User: A tyrosine on a loop, next to a helix bearing both acidic and hydrophobic side chains, marks this site on a response regulator receiver domain-containing protein from Petrotogaceae.

The target sequence: MNNKSIFVIEDYDIDYEIIKKEMEENGIINEIKRFKNAEDAIKELEKKEKPSIILLDIMLPEMNGIDFLKAVKKEKLLEGIKVIVLTKKEEDKNRIDSFNLGAVGYMNKPFDINDFINIVRSNGE

The starting nanobody: EVQLVESGGGLVQTGGSLRLSCTASGSISEMSSMGWYRQVPGTQYELVAGISSNGKTIYEDSVKGRFTISRDNAKNTLYLQMNSLKPEDTGMYYCAGYFWDRRKESWGQGTQVTVSS

How do they meet?

Advisor: Every structure and binding outcome here is a computer prediction, with nothing measured. Numbering runs sequentially along each chain, without an antibody scheme.

That tyrosine is target Tyr12, which the binder's CDR1 and CDR3 loops both reach. On the helix, target Ile14 meets binder Ser33 and the framework residues Tyr37 and Leu47, while target Asp15 accepts hydrogen bonds from CDR1. CDR2 lies along target Ile18, Lys21 and Glu22.

User: Is the binder replacement Ser32→Tyr an upgrade?

Advisor: No, a predicted downgrade. Ser32, in CDR1, hydrogen-bonds to target Asp15. Tyrosine gives that up to lie against target Lys88 and Lys89's neighborhood, with Lys88 and Lys109 as its contacts. In this setting the packing apparently fails to repay the lost bond, and the starting sequence remains the working design.

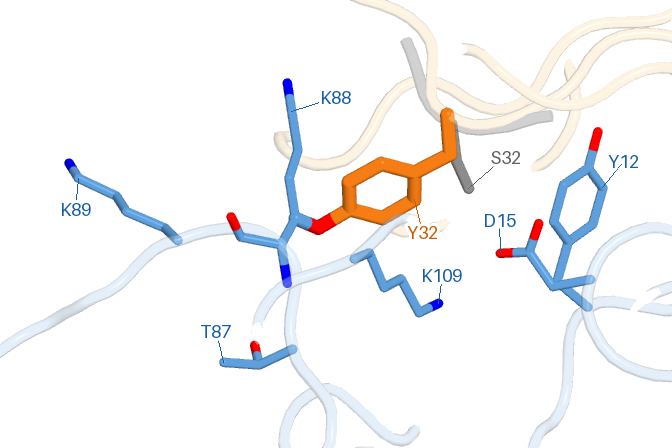
Ser32→Tyr near target Asp15, Lys88 and Lys109, with the old side chain gray, the new one orange and target residues blue. In every panel, a dashed line is a polar contact in that particular model; the text counts only contacts that most of the models share.

User: Any binding penalty from Arg103→Asn?

Advisor: None is predicted, and no bonus either. In CDR3, Arg103 rests against target Met59 and hydrogen-bonds to the backbone of target Leu60. The shorter asparagine only grazes that stretch, which suggests those contacts contribute little. The working design keeps arginine.

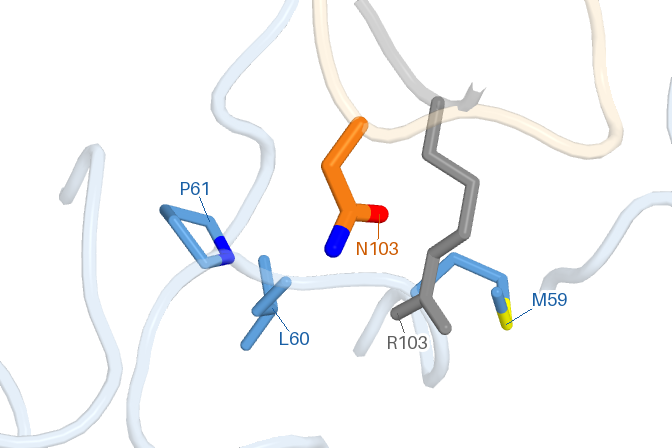
Arg103→Asn beside target Met59, Leu60 and Pro61.

User: Does Ser52→Gly cost us anything in binding to the target?

Advisor: Yes, predicted binding drops. Either residue at this CDR2 position just brushes target Ile18, and binder Ser33 even gains packing against target Tyr12, so the contacts don't explain the loss. Glycine may make the loop too flexible.

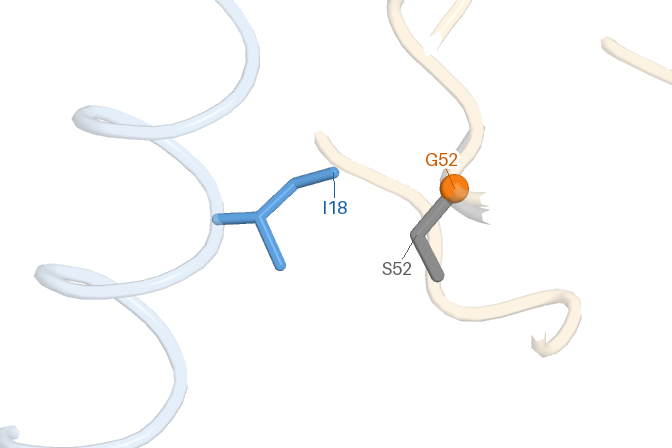
Ser52→Gly next to target Ile18.

User: In the computational model, do Asn54→Arg and Ala96→Thr together tighten or loosen the complex?

Advisor: They loosen the modelled complex. Arginine in CDR2 lies against target Pro110, as asparagine does. Threonine in CDR3 keeps alanine's faint contact with target Tyr12 and also skims target Ile14. The contacts offer no clear cause, and neither replacement can be blamed separately.

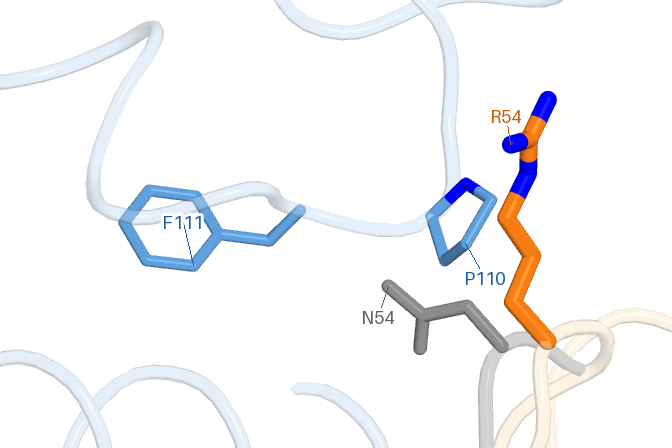
Asn54→Arg with target Pro110 and Phe111.

User: Is it true, as my colleague thinks, that the Gly50→Asp candidate binds more poorly than the working design?

Advisor: Yes, it is predicted to bind far more poorly. Gly50, in CDR2, lightly touches target Ile14 and Ile18. The candidate has no reliable bound arrangement, so its contacts are unknown. A plausible cause is that aspartate pushes bulk and charge toward a hydrophobic surface.

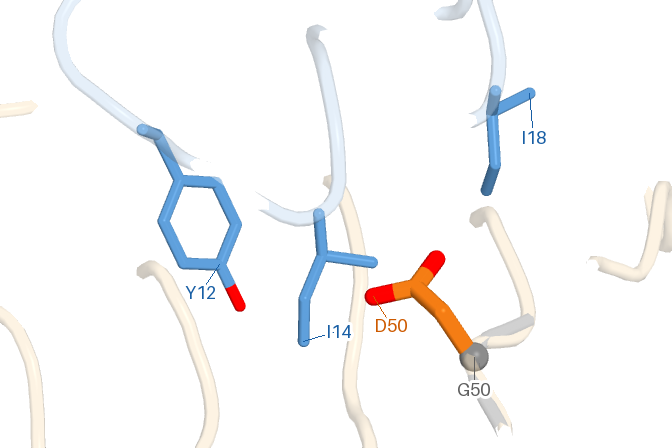
Gly50→Asp laid onto the working design's pose, near target Tyr12, Ile14 and Ile18.

User: Is Ser33→Arg an upgrade?

Advisor: No, a large downgrade in the prediction. Ser33, in CDR1, sits against target Ile14 and hydrogen-bonds to target Asp15, with a backbone hydrogen bond to target Tyr12 as well. With arginine, the binder cannot be placed with confidence. The long side chain probably doesn't fit where serine does.

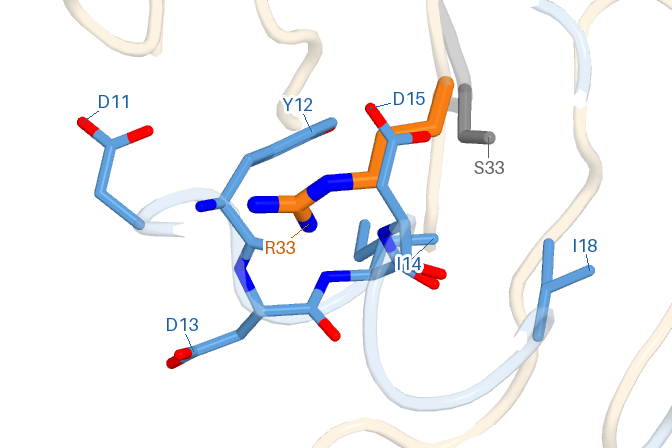
Ser33→Arg overlaid on the working design's pose, among target Tyr12, Ile14, Asp15 and Ile18.

User: Any binding penalty from Ser53→Phe?

Advisor: Yes, a computed penalty. Ser53, in CDR2, hardly reaches target Pro110, whereas phenylalanine packs against it. Aromatic rings often pair well with proline, so this added contact leaves the loss unexplained.

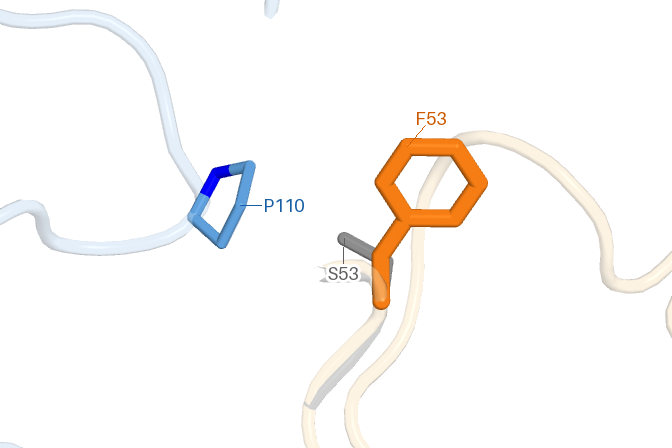
Ser53→Phe beside target Pro110.

User: Do Ser32→Gln and Ser33→Val together cost us any binding?

Advisor: Yes, a great deal of predicted binding is lost. Glutamine reaches target Lys88 and Lys109, and valine rests on target Tyr12 and Ile14. Neither keeps serine's hydrogen bond to target Asp15, and the backbone bond from position 33 to target Tyr12 goes too. Losing this polar network probably matters, though the candidate doesn't separate the two replacements.

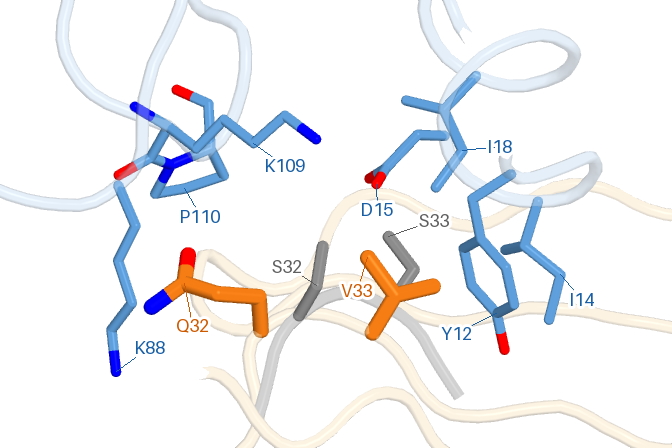
Ser32→Gln and Ser33→Val with target Tyr12, Ile14, Asp15, Lys88 and Lys109.

User: In the model, does Gly50→Tyr tighten or loosen the complex?

Advisor: It greatly loosens the modelled complex. Glycine's light contact with target Ile14 and Ile18 gives way to a pose too uncertain to read. Since an aromatic ring and an acid both fare badly here, lack of room is a likelier shared cause than charge.

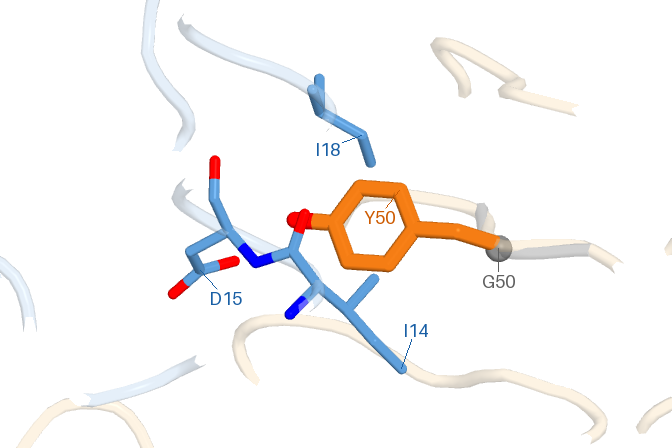
Gly50→Tyr superimposed on the working design's pose, by target Ile14, Asp15 and Ile18.

User: My colleague expects the Tyr98→Leu candidate to bind more poorly than the working design. Is that so?

Advisor: No, it is predicted to bind more strongly. Tyr98, in CDR3, packs against target Tyr12. Leucine preserves that packing and adds a backbone hydrogen bond to the same residue. Its side chain cannot hydrogen-bond, so its smaller size may help by letting the main chain settle closer. This candidate becomes the working design.

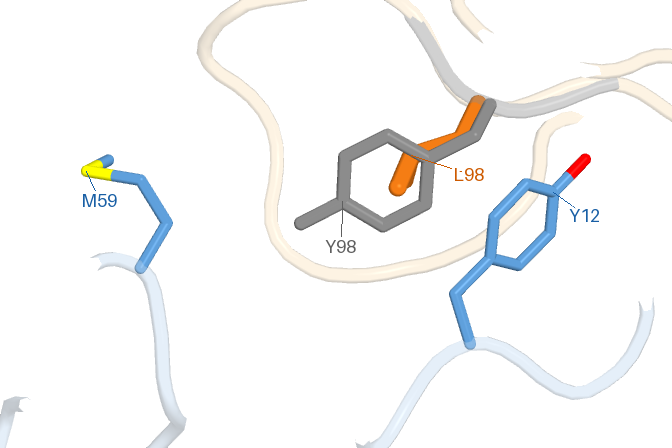
Tyr98→Leu near target Tyr12 and Met59.

User: With Leu98 in place, is Ser33→Val alone an upgrade?

Advisor: No, a steep predicted downgrade. Valine presses against target Tyr12, Ile14 and Asp15 but makes neither of serine's hydrogen bonds, and binder Leu98 loses its backbone bond to target Tyr12. Valine is only modestly larger, which points to the missing hydroxyl, perhaps along with the branched shape.

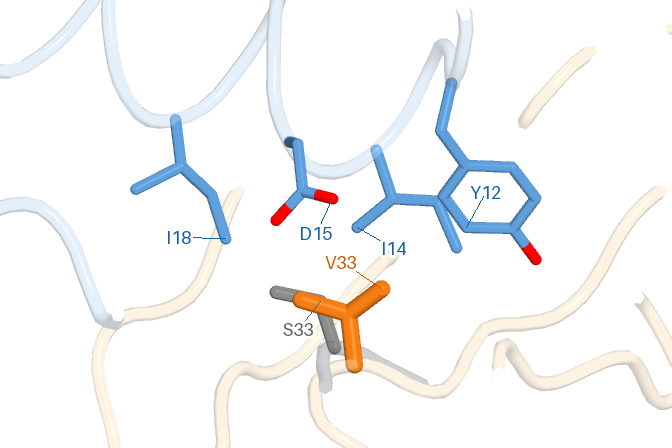
Ser33→Val among target Tyr12, Ile14, Asp15 and Ile18.

User: Any binding penalty from Ser33→Leu combined with Gly97→Met?

Advisor: Yes, a heavy penalty is predicted. In the working design, Ser33 bonds to target Tyr12 and Asp15, while Gly97 in CDR3 skims that tyrosine. The candidate yields no trustworthy pose. Leucine would fit the pattern at position 33, but methionine's bulk could also contribute.

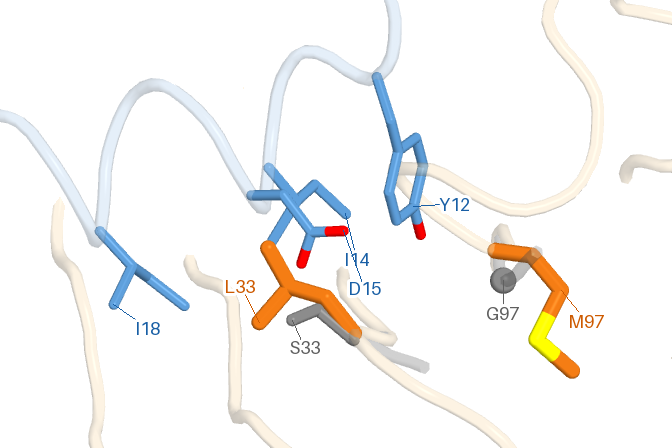
Ser33→Leu and Gly97→Met laid onto the working design's pose, around target Tyr12, Ile14 and Asp15.

User: Does Ser33→Glu cost us anything in binding?

Advisor: Yes, computed binding falls sharply. Glutamate keeps the backbone bond to target Tyr12 and the packing against target Ile14. However, it puts a negative charge beside target Asp15, where serine offers a hydrogen bond, and the two acids probably repel. Binder Tyr37 also loses its contact with target Ile14.

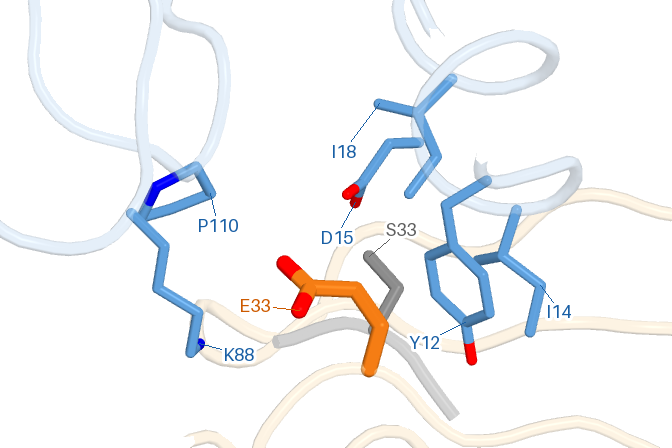
Ser33→Glu with target Tyr12, Ile14, Asp15 and Ile18.

User: In the model, do Ile58→Val and Trp100→Gln together tighten or loosen the complex?

Advisor: They tighten the modelled complex, and both enter the working design. In CDR2, valine covers target Glu17, Ile18 and Lys21 just as isoleucine does. In CDR3, tryptophan lies against target Lys88, while glutamine only grazes it and binder Glu30 gains contact with that lysine. Removing the large ring may free the loops to rearrange, but neither replacement can be credited alone.

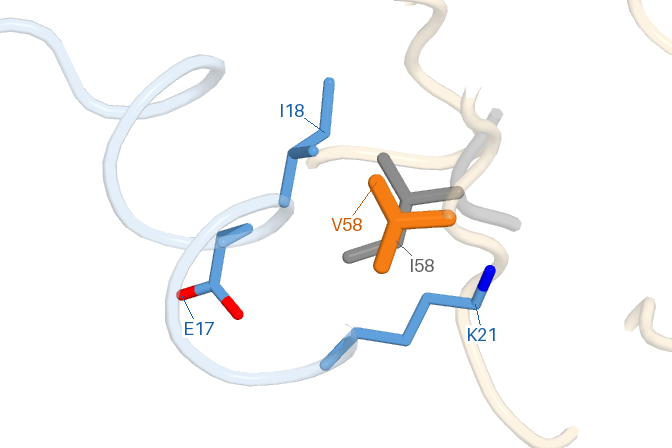
Ile58→Val against target Glu17, Ile18 and Lys21.

User: Is my colleague right that Ser32→Tyr, made on this working design, weakens binding?

Advisor: No, predicted binding is stronger, and Tyr32 is carried forward. By now Ser32 has no bond to target Asp15 and merely brushes target Tyr12. Tyrosine packs against target Lys88 and Lys109 and hydrogen-bonds to the backbone of target Lys89.

Binder Glu30 leaves target Lys88, but CDR3 engages it through packing from Leu98 and a backbone bond from Phe99. Binder Gln100 also bonds to the backbone of target Lys89. The reversal from the first candidate probably arises because serine has less to give up and the altered CDR3 can join in.

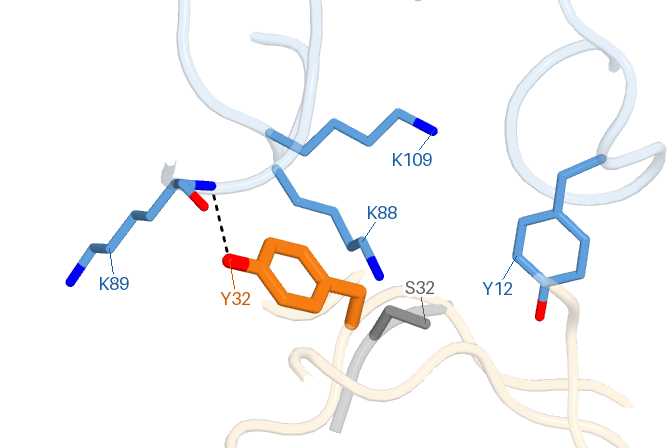
Ser32→Tyr with target Tyr12, Lys88, Lys89 and Lys109.

User: Is Tyr32→Met an upgrade?

Advisor: No, more of a sidegrade in the prediction. Methionine keeps the packing against target Lys88 and Lys109 without the bond to target Lys89, and binder Gln100 gains packing against target Lys88. Covering the lysines' hydrocarbon stems may matter more than tyrosine's hydrogen bond. The working design keeps Tyr32.

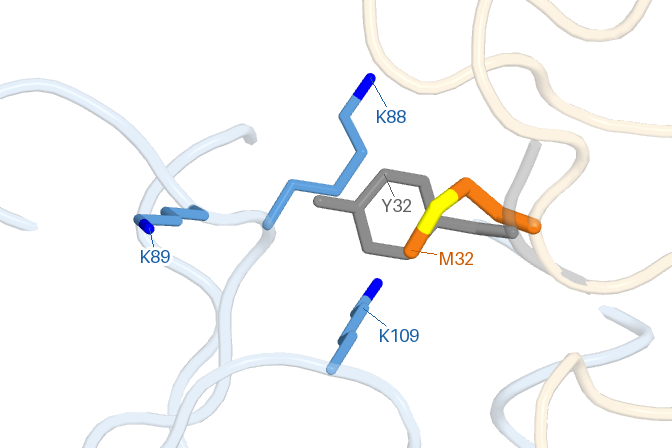
Tyr32→Met beside target Lys88, Lys89 and Lys109.

User: Any binding penalty from Ile51→Tyr?

Advisor: Yes, a large predicted penalty. Ile51, in CDR2, lightly touches target Ile14 and Ile18, and tyrosine finds no consistent contact with the target. Binder Ser33 loses its bonds to target Tyr12 and Asp15, while binder Tyr32 shifts onto those residues and drops its bond to target Lys89. The ring may distort the nanobody's own packing and displace CDR1.

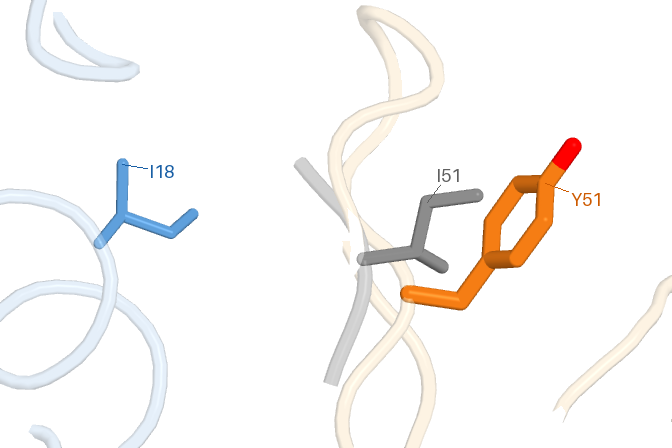
Ile51→Tyr shown with target Ile18.

User: Which design comes out best overall?

Advisor: The working design carrying Ser32→Tyr, Ile58→Val, Tyr98→Leu and Trp100→Gln. It is predicted to bind far better than the start, with a confidently modelled interface.

Its sequence: EVQLVESGGGLVQTGGSLRLSCTASGSISEMYSMGWYRQVPGTQYELVAGISSNGKTVYEDSVKGRFTISRDNAKNTLYLQMNSLKPEDTGMYYCAGLFQDRRKESWGQGTQVTVSS

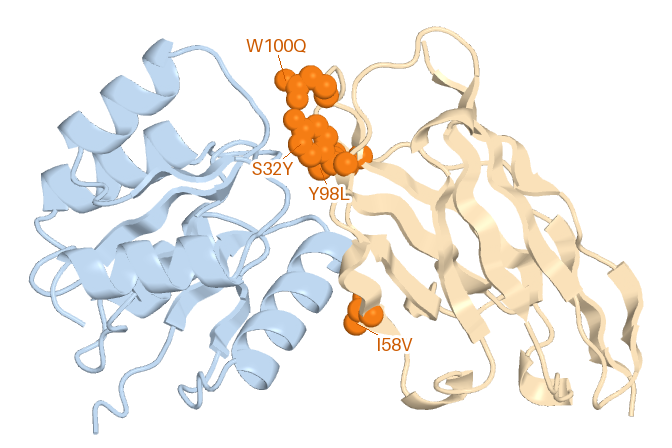
The whole final complex, with the target pale blue, the binder pale orange and side chains that differ from the start as orange spheres.

User: What does this target want from a binder?

Advisor: The predictions favor a small hydrogen-bond donor at binder position 33, where serine engages target Tyr12, Ile14 and Asp15 at once. They favor leucine over tyrosine at 98, against target Tyr12. With Leu98, Val58 and Gln100 present, position 32 suits tyrosine or methionine, both long enough to lie along target Lys88 and Lys109. Val58 and Gln100 are supported only as a pair, and the final CDR3 holds target Lys88 and Lys89 largely through backbone hydrogen bonds.

Other modelled contacts persist without being tested by replacement. Binder Tyr37 and Leu47 cover target Ile14, binder Lys56 forms a salt bridge with target Glu22, and binder Thr57 makes a backbone bond to target Lys21.

In CDR2, the predictions favor keeping Gly50, Ile51, Ser52 and Ser53, faint as their contacts are. They weigh most heavily against added bulk at 50, tyrosine at 51, and a branched, long or charged side chain at 33.